# Fitting a helical minibinder to Peptidase C26

How does a helix grip a surface that mixes greasy side chains, charges and exposed backbone? Nonpolar groups gain from being buried, while polar groups must find partners to repay the water they give up. This site on Peptidase C26, built largely of strands and loops, poses that problem to a 67-residue minibinder.

Target sequence: MRIPPLNPPARPRIGIPVRLSSSRDPDPRVGEANELFEYIVELVRDGGGEPVLLTTHSDGGRLAETLKGLDGVVLPGGGDLDPRHYGEEQTAECYDVNPAQDELDLAVARGSLDEGLPLLGICRGHQVLNVLYGGTLVQDMAAGPLTHHEPAAGGAAADGAEGTAPGPWAWHDVDILPGSKVGRLYSRDGGADGLTVKIASGHHQAVARVADGLIVTAVAGDGTVEALEDPARWVASVQWHPEVLELPAEDRVAPFRAFVDVCRNRPLPGRAAAPGD

Starting binder: MSKRLFKKLIKLIIKLSGLDSLSEEEKELVKRYFKFYAKLMRKLGIPPDSPQAISDFVRYFVGVLRQ

The two are predicted to dock like this:
């Protein structure tokens, strides 16, 4: 008779900053981001982690203690960063610019770096990480040969979408560096010969200048930066949406399960201080 | 990229990695990974032989070897 394990595998505690913007916002992208946030929370759970929702700490300043109790962090998608974080004035194309959301996301990201936590940025989270490290964003992408989002709500499915019912997503390939952190989320061997993955895209901003402490690990066909990583610690980000319901359930869960495994096996504290200011 | 330039860049990358010796398997890995990286850099409009691109590749590749 085989004795079951006395100590089942830990459920890593994964911090996720909450959405502060209301789903009643007239811009439908805000409500969509709030739905995607809920999908990320459930995918962390389904991947074997314990989601820990991080709120503002203006009332107690307890964020640092909360982060010490975590095993990793996921930064979800959302609206646009205030361009003043990267030295620019806001243009009319920015949406859902929320100073409280920026403060929360940047504080969580900075604190995670200080604690040496694995950190995964998704969509807005990818942009937050680049800006935190000292990079910049394109405030509104120019029209080009590759579509990075489908037209807004008036864009009903033009092609009689059988299984691809109208969604806000543009679908395109990204090329992922072999052995990269993101490559290992999508393949057990890290894509030893490199990976090309078809992804769901829904963003009007993009990385402009990559921060010095980050390297590009995925690119779209039009040269858009689609993934970044810090080579010195487990920090990675993707511009696309791995969490969308239009993907098969196993394809949605697998990258989050892989990230949870990173968090379960993380090195202990003693890592270098966070880059830049 | 010409074969001559590619070989020169591989020698430079190995030197900059700070590794006294790489196995033949590791040298082959450098070549495969740099070919893919160079394609990505060209998509970004960045010359793969620029000092910044080489520095970034070295850091990335050393990270791969340490995992």
């Amino acid at each position: 008779m085989r004795i079951p394990p006395l100590n089942p595998p830990a459920r890593p505690r994964i911090g996720i900053p909450v959405r502060l913007s209301s789903s009643r916002d007239p811009d439908p992208r805000v409500g969509e981001a709030n739905e995607l946030f809920e999908y990320i929370v459930e995918l962390v759970r389904d991947g074997g982690g314990e989601p820990v929702l991080l709120t503002t700490h203006s009332d107690g300043g307890r964020l640092a203690e909360t982060l010490k109790g975590l095993d990793g962090v996921v930064l979800p998608g959302g609206g646009d960063l205030d361009p003043r974080h990267y030295g620019e004035e806001q243009t009319a194309e920015c949406y859902d610019v929320n100073p409280a959301q920026d403060e929360l996301d940047l504080a969580v990201a900075r604190g995670s770096l200080d604690e040496g936590l694995p950190l995964l940025g998704i969509c807005r989270g990818h942009q937050v990480l680049n800006v935190l490290y000292g990079g910049t964003l394109v405030q509104d992408m120019a029209a080009g040969p590759l579509t990075h989002h489908e037209p807004a709500a008036g864009g009903a499915a033009a092609d009689g979408a059988e299984g691809t019912a109208p969604g806000p997503w543009a679908w395109h390939d990204v090329d992922i560096l072999p052995g990269s952190k993101v490559g290992r989320l999508y393949s057990r061997d890290g894509g030893a010969d490199g990976l090309t993955v078809k992804i769901a895209s829904g963003h009007h901003q993009a990385v402009a200048r990559v921060a010095d402490g980050l390297i590009v690990t995925a690119v779209a066909g039009d040269g858009t930066v689609e993934a970044l990583e810090d080579p010195a610690r487990w920090v990675a980000s993707v511009q696309w949406h791995p969490e969308v319901l239009e993907l098969p359930a196993e394809d949605r869960v697998a990258p989050f399960r892989a990230f949870v495994d990173v968090c379960r096996n993380r090195p202990l504290p003693g890592r270098a201080a966070a880059p830049g200011d | 990229m010409s074969k001559r330039l590619f070989k020169k860049l591989i020698k430079l990358i190995i030197k900059l990695s700070g590794l006294d010796s790489l196995s033949e398997e590791e040298k082959e890995l450098v070549k495969r990974y740099f070919k893919f990286y160079a394609k990505l850099m060209r998509k970004l409009g960045i010359p793969p032989d620029s000092p910044q691109a080489i520095s970034d590749f070295v850091r990335y590749f050393v990270g791969v070897l340490r995992q």

The binder meets the site mainly through its second and third helices. Each round edits the working design, the best so far, and is compared with it. All structures and binding changes here are computational predictions, not measurements.

## Round 1: L to Q at position 29

In this variant, the predicted bond with the target is about as strong as in the working design. Neither side chain makes steady contact from this spot on helix 2, which probably explains the tolerance. Elsewhere, binder R59 loses its hydrogen bond to the backbone of target D212. The edit is not kept.

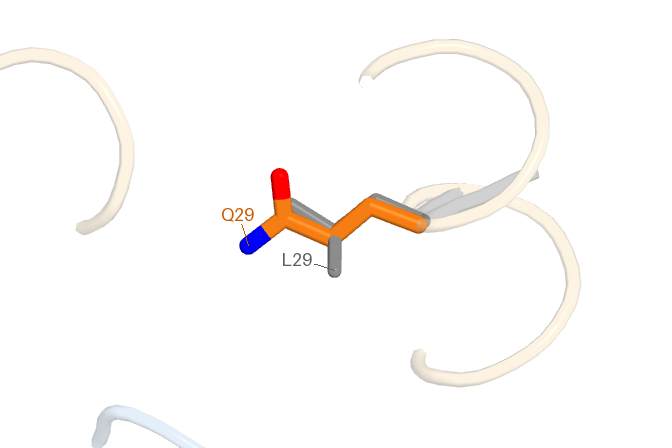
L to Q at position 29, with the old side chain gray and the new one orange; target residues, blue in these close-ups, are too distant to appear here. Dashes in these pictures mark polar contacts in a single prediction; only those that persist from model to model count as bonds in the text.

## Round 2: K to R at position 43

This edit is expected to leave the complex about as stable as before. Binder K43, on helix 2, forms a salt bridge with target D175 and rests against V219. Arginine preserves both, hydrogen-bonds to the backbone of target V219 and A220, and reaches G221 and G223. Added contacts need not mean added stability, perhaps because water already satisfies that backbone. Lysine stays.

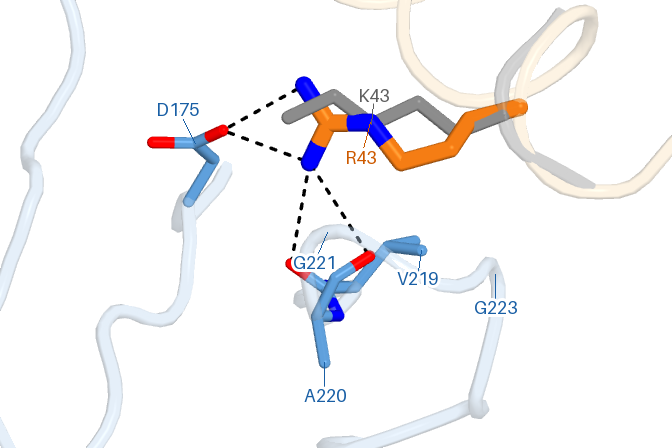
K to R at position 43, with target D175, V219, A220, G221 and G223.

## Round 3: R to L at position 32, Y to Q at 60, Q to H at 67

With these edits, the binder is predicted to bind far more loosely. In the working design, R32 pairs with target D193, Y60 lies against target L177 and I215 while hydrogen-bonding to the P178 backbone, and Q67 hydrogen-bonds to target R184. The variant cannot be placed reliably, so its contacts are unknown. Losing a charge and an aromatic ring could both matter, and the set is dropped.

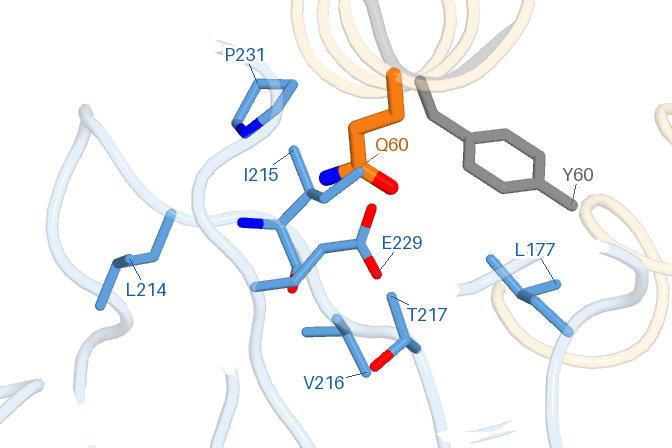
Y to Q at position 60, overlaid on the earlier pose near target L177, I215 and E229.

## Round 4: L to I at position 44

The modelled bond is about as strong in this variant as in the working design. Binder L44, on helix 2, sits against target V216 and V219. Isoleucine keeps these neighbors and adds G223, while binder M41 now meets V216. The two similarly sized hydrocarbons seem to serve equally well, and leucine stays.

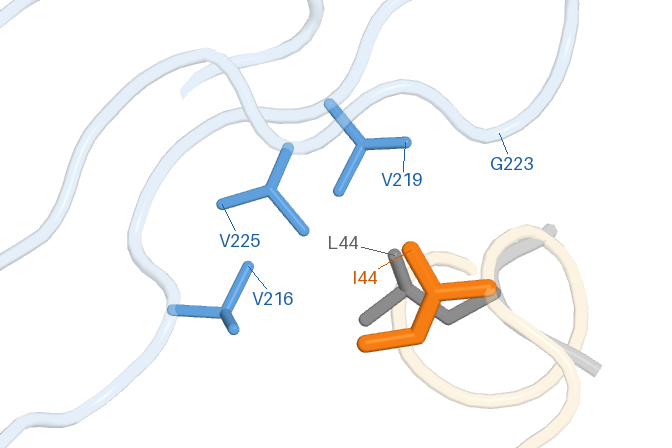
L to I at position 44, with target V216, V219, G223 and V225.

## Round 5: K to Q at position 43, L to Y at 44, D to E at 56

These edits are expected to weaken the complex. Neutral Q43 still touches target V219 but gives up the salt bridge with D175. The bulkier Y44 keeps target V216 and trades V219 for V210 and V225. On helix 3, E56 meets target I215 just as aspartate does. The lost charge pair is a plausible cause, though the effects cannot be separated. None is carried forward.

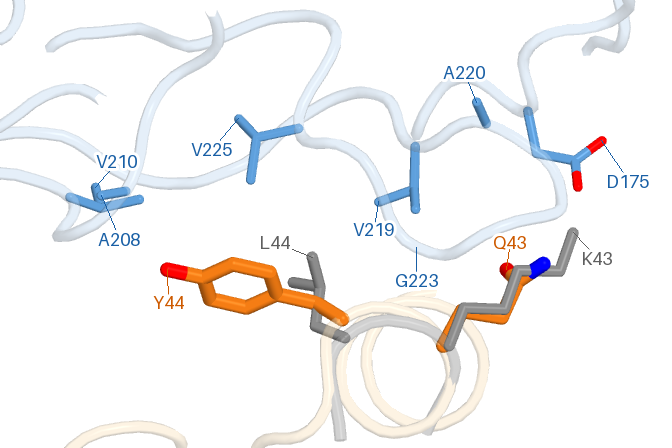
L to Y at position 44 and K to Q at 43, with target D175, V210, V219 and V225.

## Round 6: Y to F at position 37, K to R at 43, Q to K at 52

Once these edits are made, the binder is predicted to bind more tightly. F37, on helix 2, keeps tyrosine's contact with target L177 without carrying a hydroxyl. R43 holds the D175 salt bridge, hydrogen-bonds to the target's V219 backbone and reaches G221 and G223. Position 52, on helix 3, has no lasting contact before or after.

Arginine alone made little difference in round 2, so the gain presumably involves the other edits or the combination. All three enter the working design.

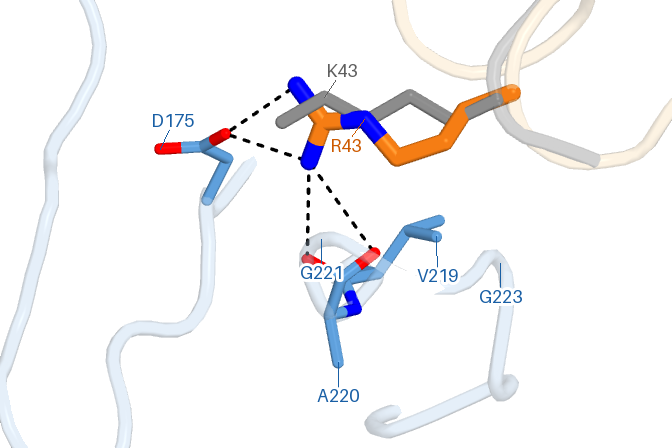
K to R at position 43, with target D175, V219, G221 and G223.

## Round 7: F to L at position 36, F to Y at 37, L to I at 40

In this variant, the computed bond is far weaker than in the working design. Binder F36, on helix 2, spreads across target D175, I176, L177, P178 and G194, whereas leucine reaches only P178. Y37 still meets target L177, and I40 keeps leucine's contacts with L177 and V219. Loss of the broad ring at 36 is the most visible explanation, but it is not tested alone. The set is discarded.

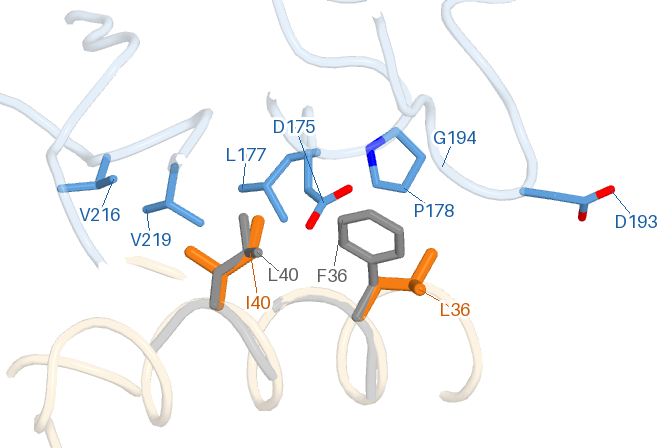
F to L at position 36 and L to I at 40, with target D175, L177, P178, G194 and V219.

## Round 8: Y to H at position 33, K to Q at 39, R to F at 59

This combination is expected to weaken the complex. H33 retains tyrosine's contact with target P178 and adds a hydrogen bond to its backbone, while position 39 stays out of steady contact. F59 still leans on target P231 but cannot donate arginine's hydrogen bond to the D212 backbone. Binder Y60 also shifts from target I215 toward P178 and G179.

The D212 bond disappeared in round 1 at no evident cost, so its loss is an incomplete explanation. The working design stands.

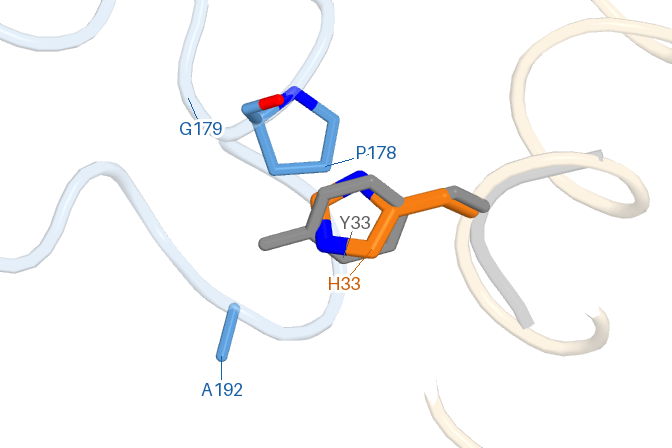
Y to H at position 33, with target P178, G179 and A192.

## Round 9: Y to F at position 60

With this edit, the binder is predicted to bind more tightly. Removing the hydroxyl from this helix 3 residue sacrifices the hydrogen bond to the target's P178 backbone. The ring keeps target L177, S180 and I215 and adds G179 and E229. Binder L40 gains target D175 and T217, although binder R32 loses its salt bridge with D193.

The likely lesson is that a well-seated nonpolar ring is worth more here than the hydrogen bond. F60 joins the working design.

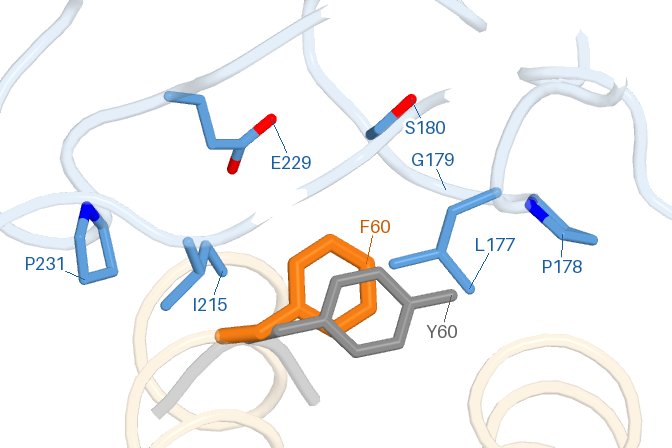
Y to F at position 60, with target L177, P178, G179, S180, I215 and E229.

## Round 10: F to D at position 60

In the aspartate variant, the predicted bond is far weaker than in the working design. No trustworthy pose emerges, so we can only reason from the old contacts. A short carboxylate cannot cover target L177 and I215 as the ring does, would be costly to bury, and might repel target E229. Phenylalanine stays.

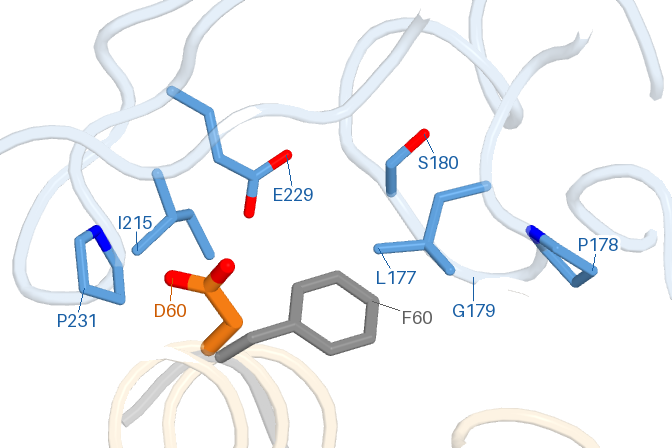
F to D at position 60, overlaid on the earlier pose near target L177, I215 and E229.

## Round 11: F to M at position 37, L to N at 44, V to L at 64

These edits are expected to weaken the complex. M37 keeps the contact with target L177, and L64, on helix 3, settles against target G179, which valine only grazes. N44 leaves target V216 and V219 for a hydrogen bond to the G223 backbone. That may be a poor exchange for nonpolar packing, though the other edits could contribute. None is kept.

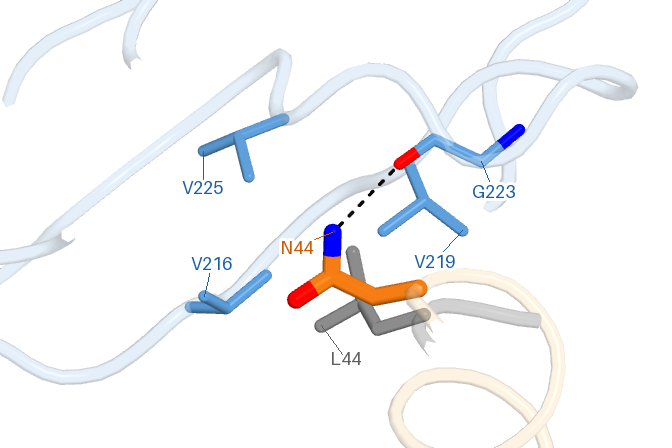
L to N at position 44, with target V216, V219 and G223.

## Round 12: D to E at position 56, R to H at 59, F to L at 60

With these edits, the binder is predicted to bind far more loosely, and its placement becomes uncertain. All three alter helix 3, where D56 meets target I215, R59 reaches target D212 and P231, and F60 covers the patch around target L177. Leucine is nonpolar but may be too small to replace the ring, and histidine lacks arginine's reach. The cause is unresolved, and the set is dropped.

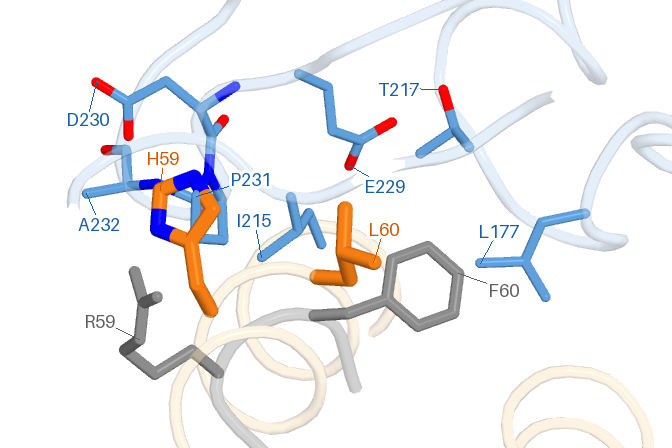
F to L at position 60 and R to H at 59, overlaid on the earlier pose near target L177, I215, E229 and P231.

## Round 13: R to Y at position 43, L to Y at 44, G to Y at 63

In this variant, the modelled bond is far weaker than in the working design. Y43 keeps target V219 but forfeits the D175 salt bridge, and Y44 again moves from V219 toward V210 and V225. Y63 meets target K181 and P231, where glycine only brushes P231. Meanwhile, binder F60 loses target E229, and binder Q67 loses its hydrogen bond to R184. Crowding may compound the lost charge pair. The working design is unchanged.

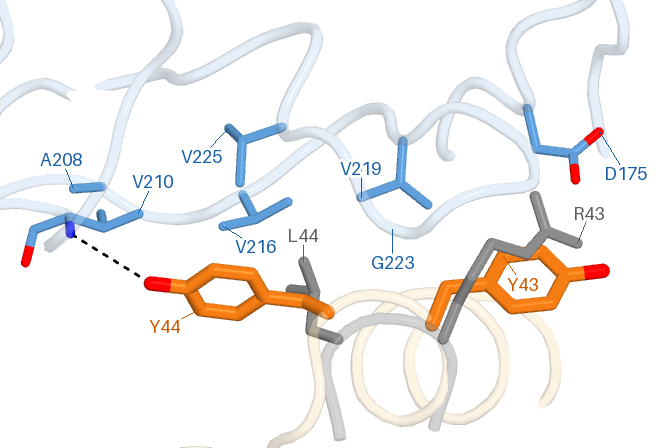
R to Y at position 43 and L to Y at 44, with target D175, V210, V216, V219 and V225.

## Round 14: F to H at position 60

This edit is expected to weaken the complex. Histidine keeps target L177, G179, S180 and I215 and restores the hydrogen bond to the P178 backbone. It loses E229, however, and binder L40 withdraws from target D175 and T217. As with tyrosine, the hydrogen bond apparently fails to repay a more polar ring. The edit is not kept.

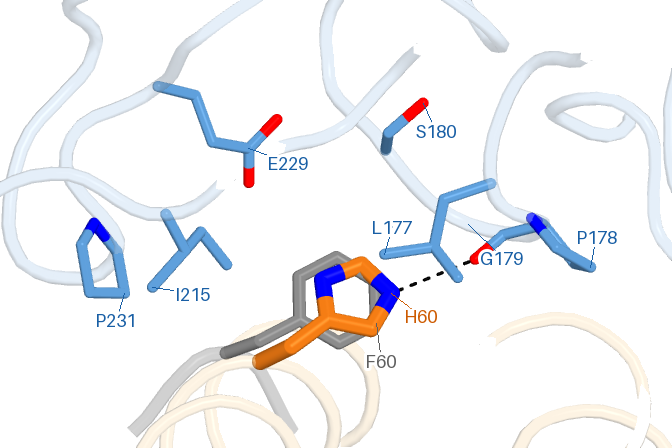
F to H at position 60, with target L177, P178, G179, S180, I215 and E229.

## The resulting design

The best design overall comes from round 9. It carries Y to F at positions 37 and 60, K to R at 43 and Q to K at 52. Its interface is modelled with confidence, and it is predicted to bind far more tightly than the starting binder.

Final binder: MSKRLFKKLIKLIIKLSGLDSLSEEEKELVKRYFKFFAKLMRRLGIPPDSPKAISDFVRFFVGVLRQ

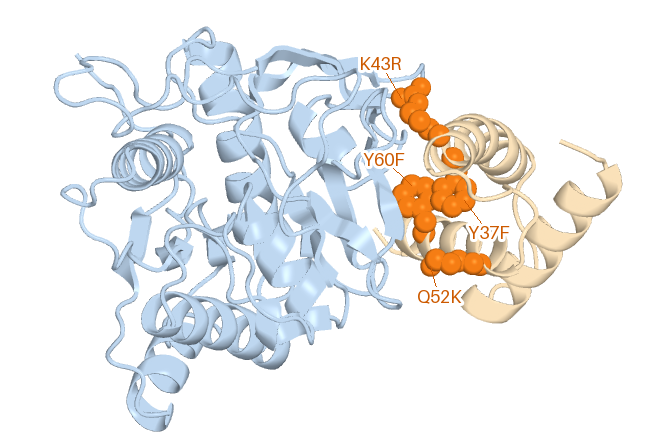
The whole final complex, with the target pale blue, the binder pale orange and the side chains that differ from the start as orange spheres.

## What this target wants from a binder

The predictions favor a nonpolar center on target L177, formed by binder F37, L40 and F60. Position 60 has the clearest evidence: phenylalanine outperforms tyrosine and histidine, and aspartate fares far worse.

With less certainty, they favor a broad ring at 36 over target P178, leucine or isoleucine at 44 against target V216 and V219, and lysine or arginine at 43 opposite target D175. Binder Y33, D56, R59 and Q67 complete the rim, though none is tested alone.

The modelled outcomes argue against putting charge at 60 or trading nonpolar packing for a backbone hydrogen bond. Removing the positive charge at 43, shrinking the ring at 36 and placing tyrosine at 44 or 63 also look risky, although these appear only alongside other edits.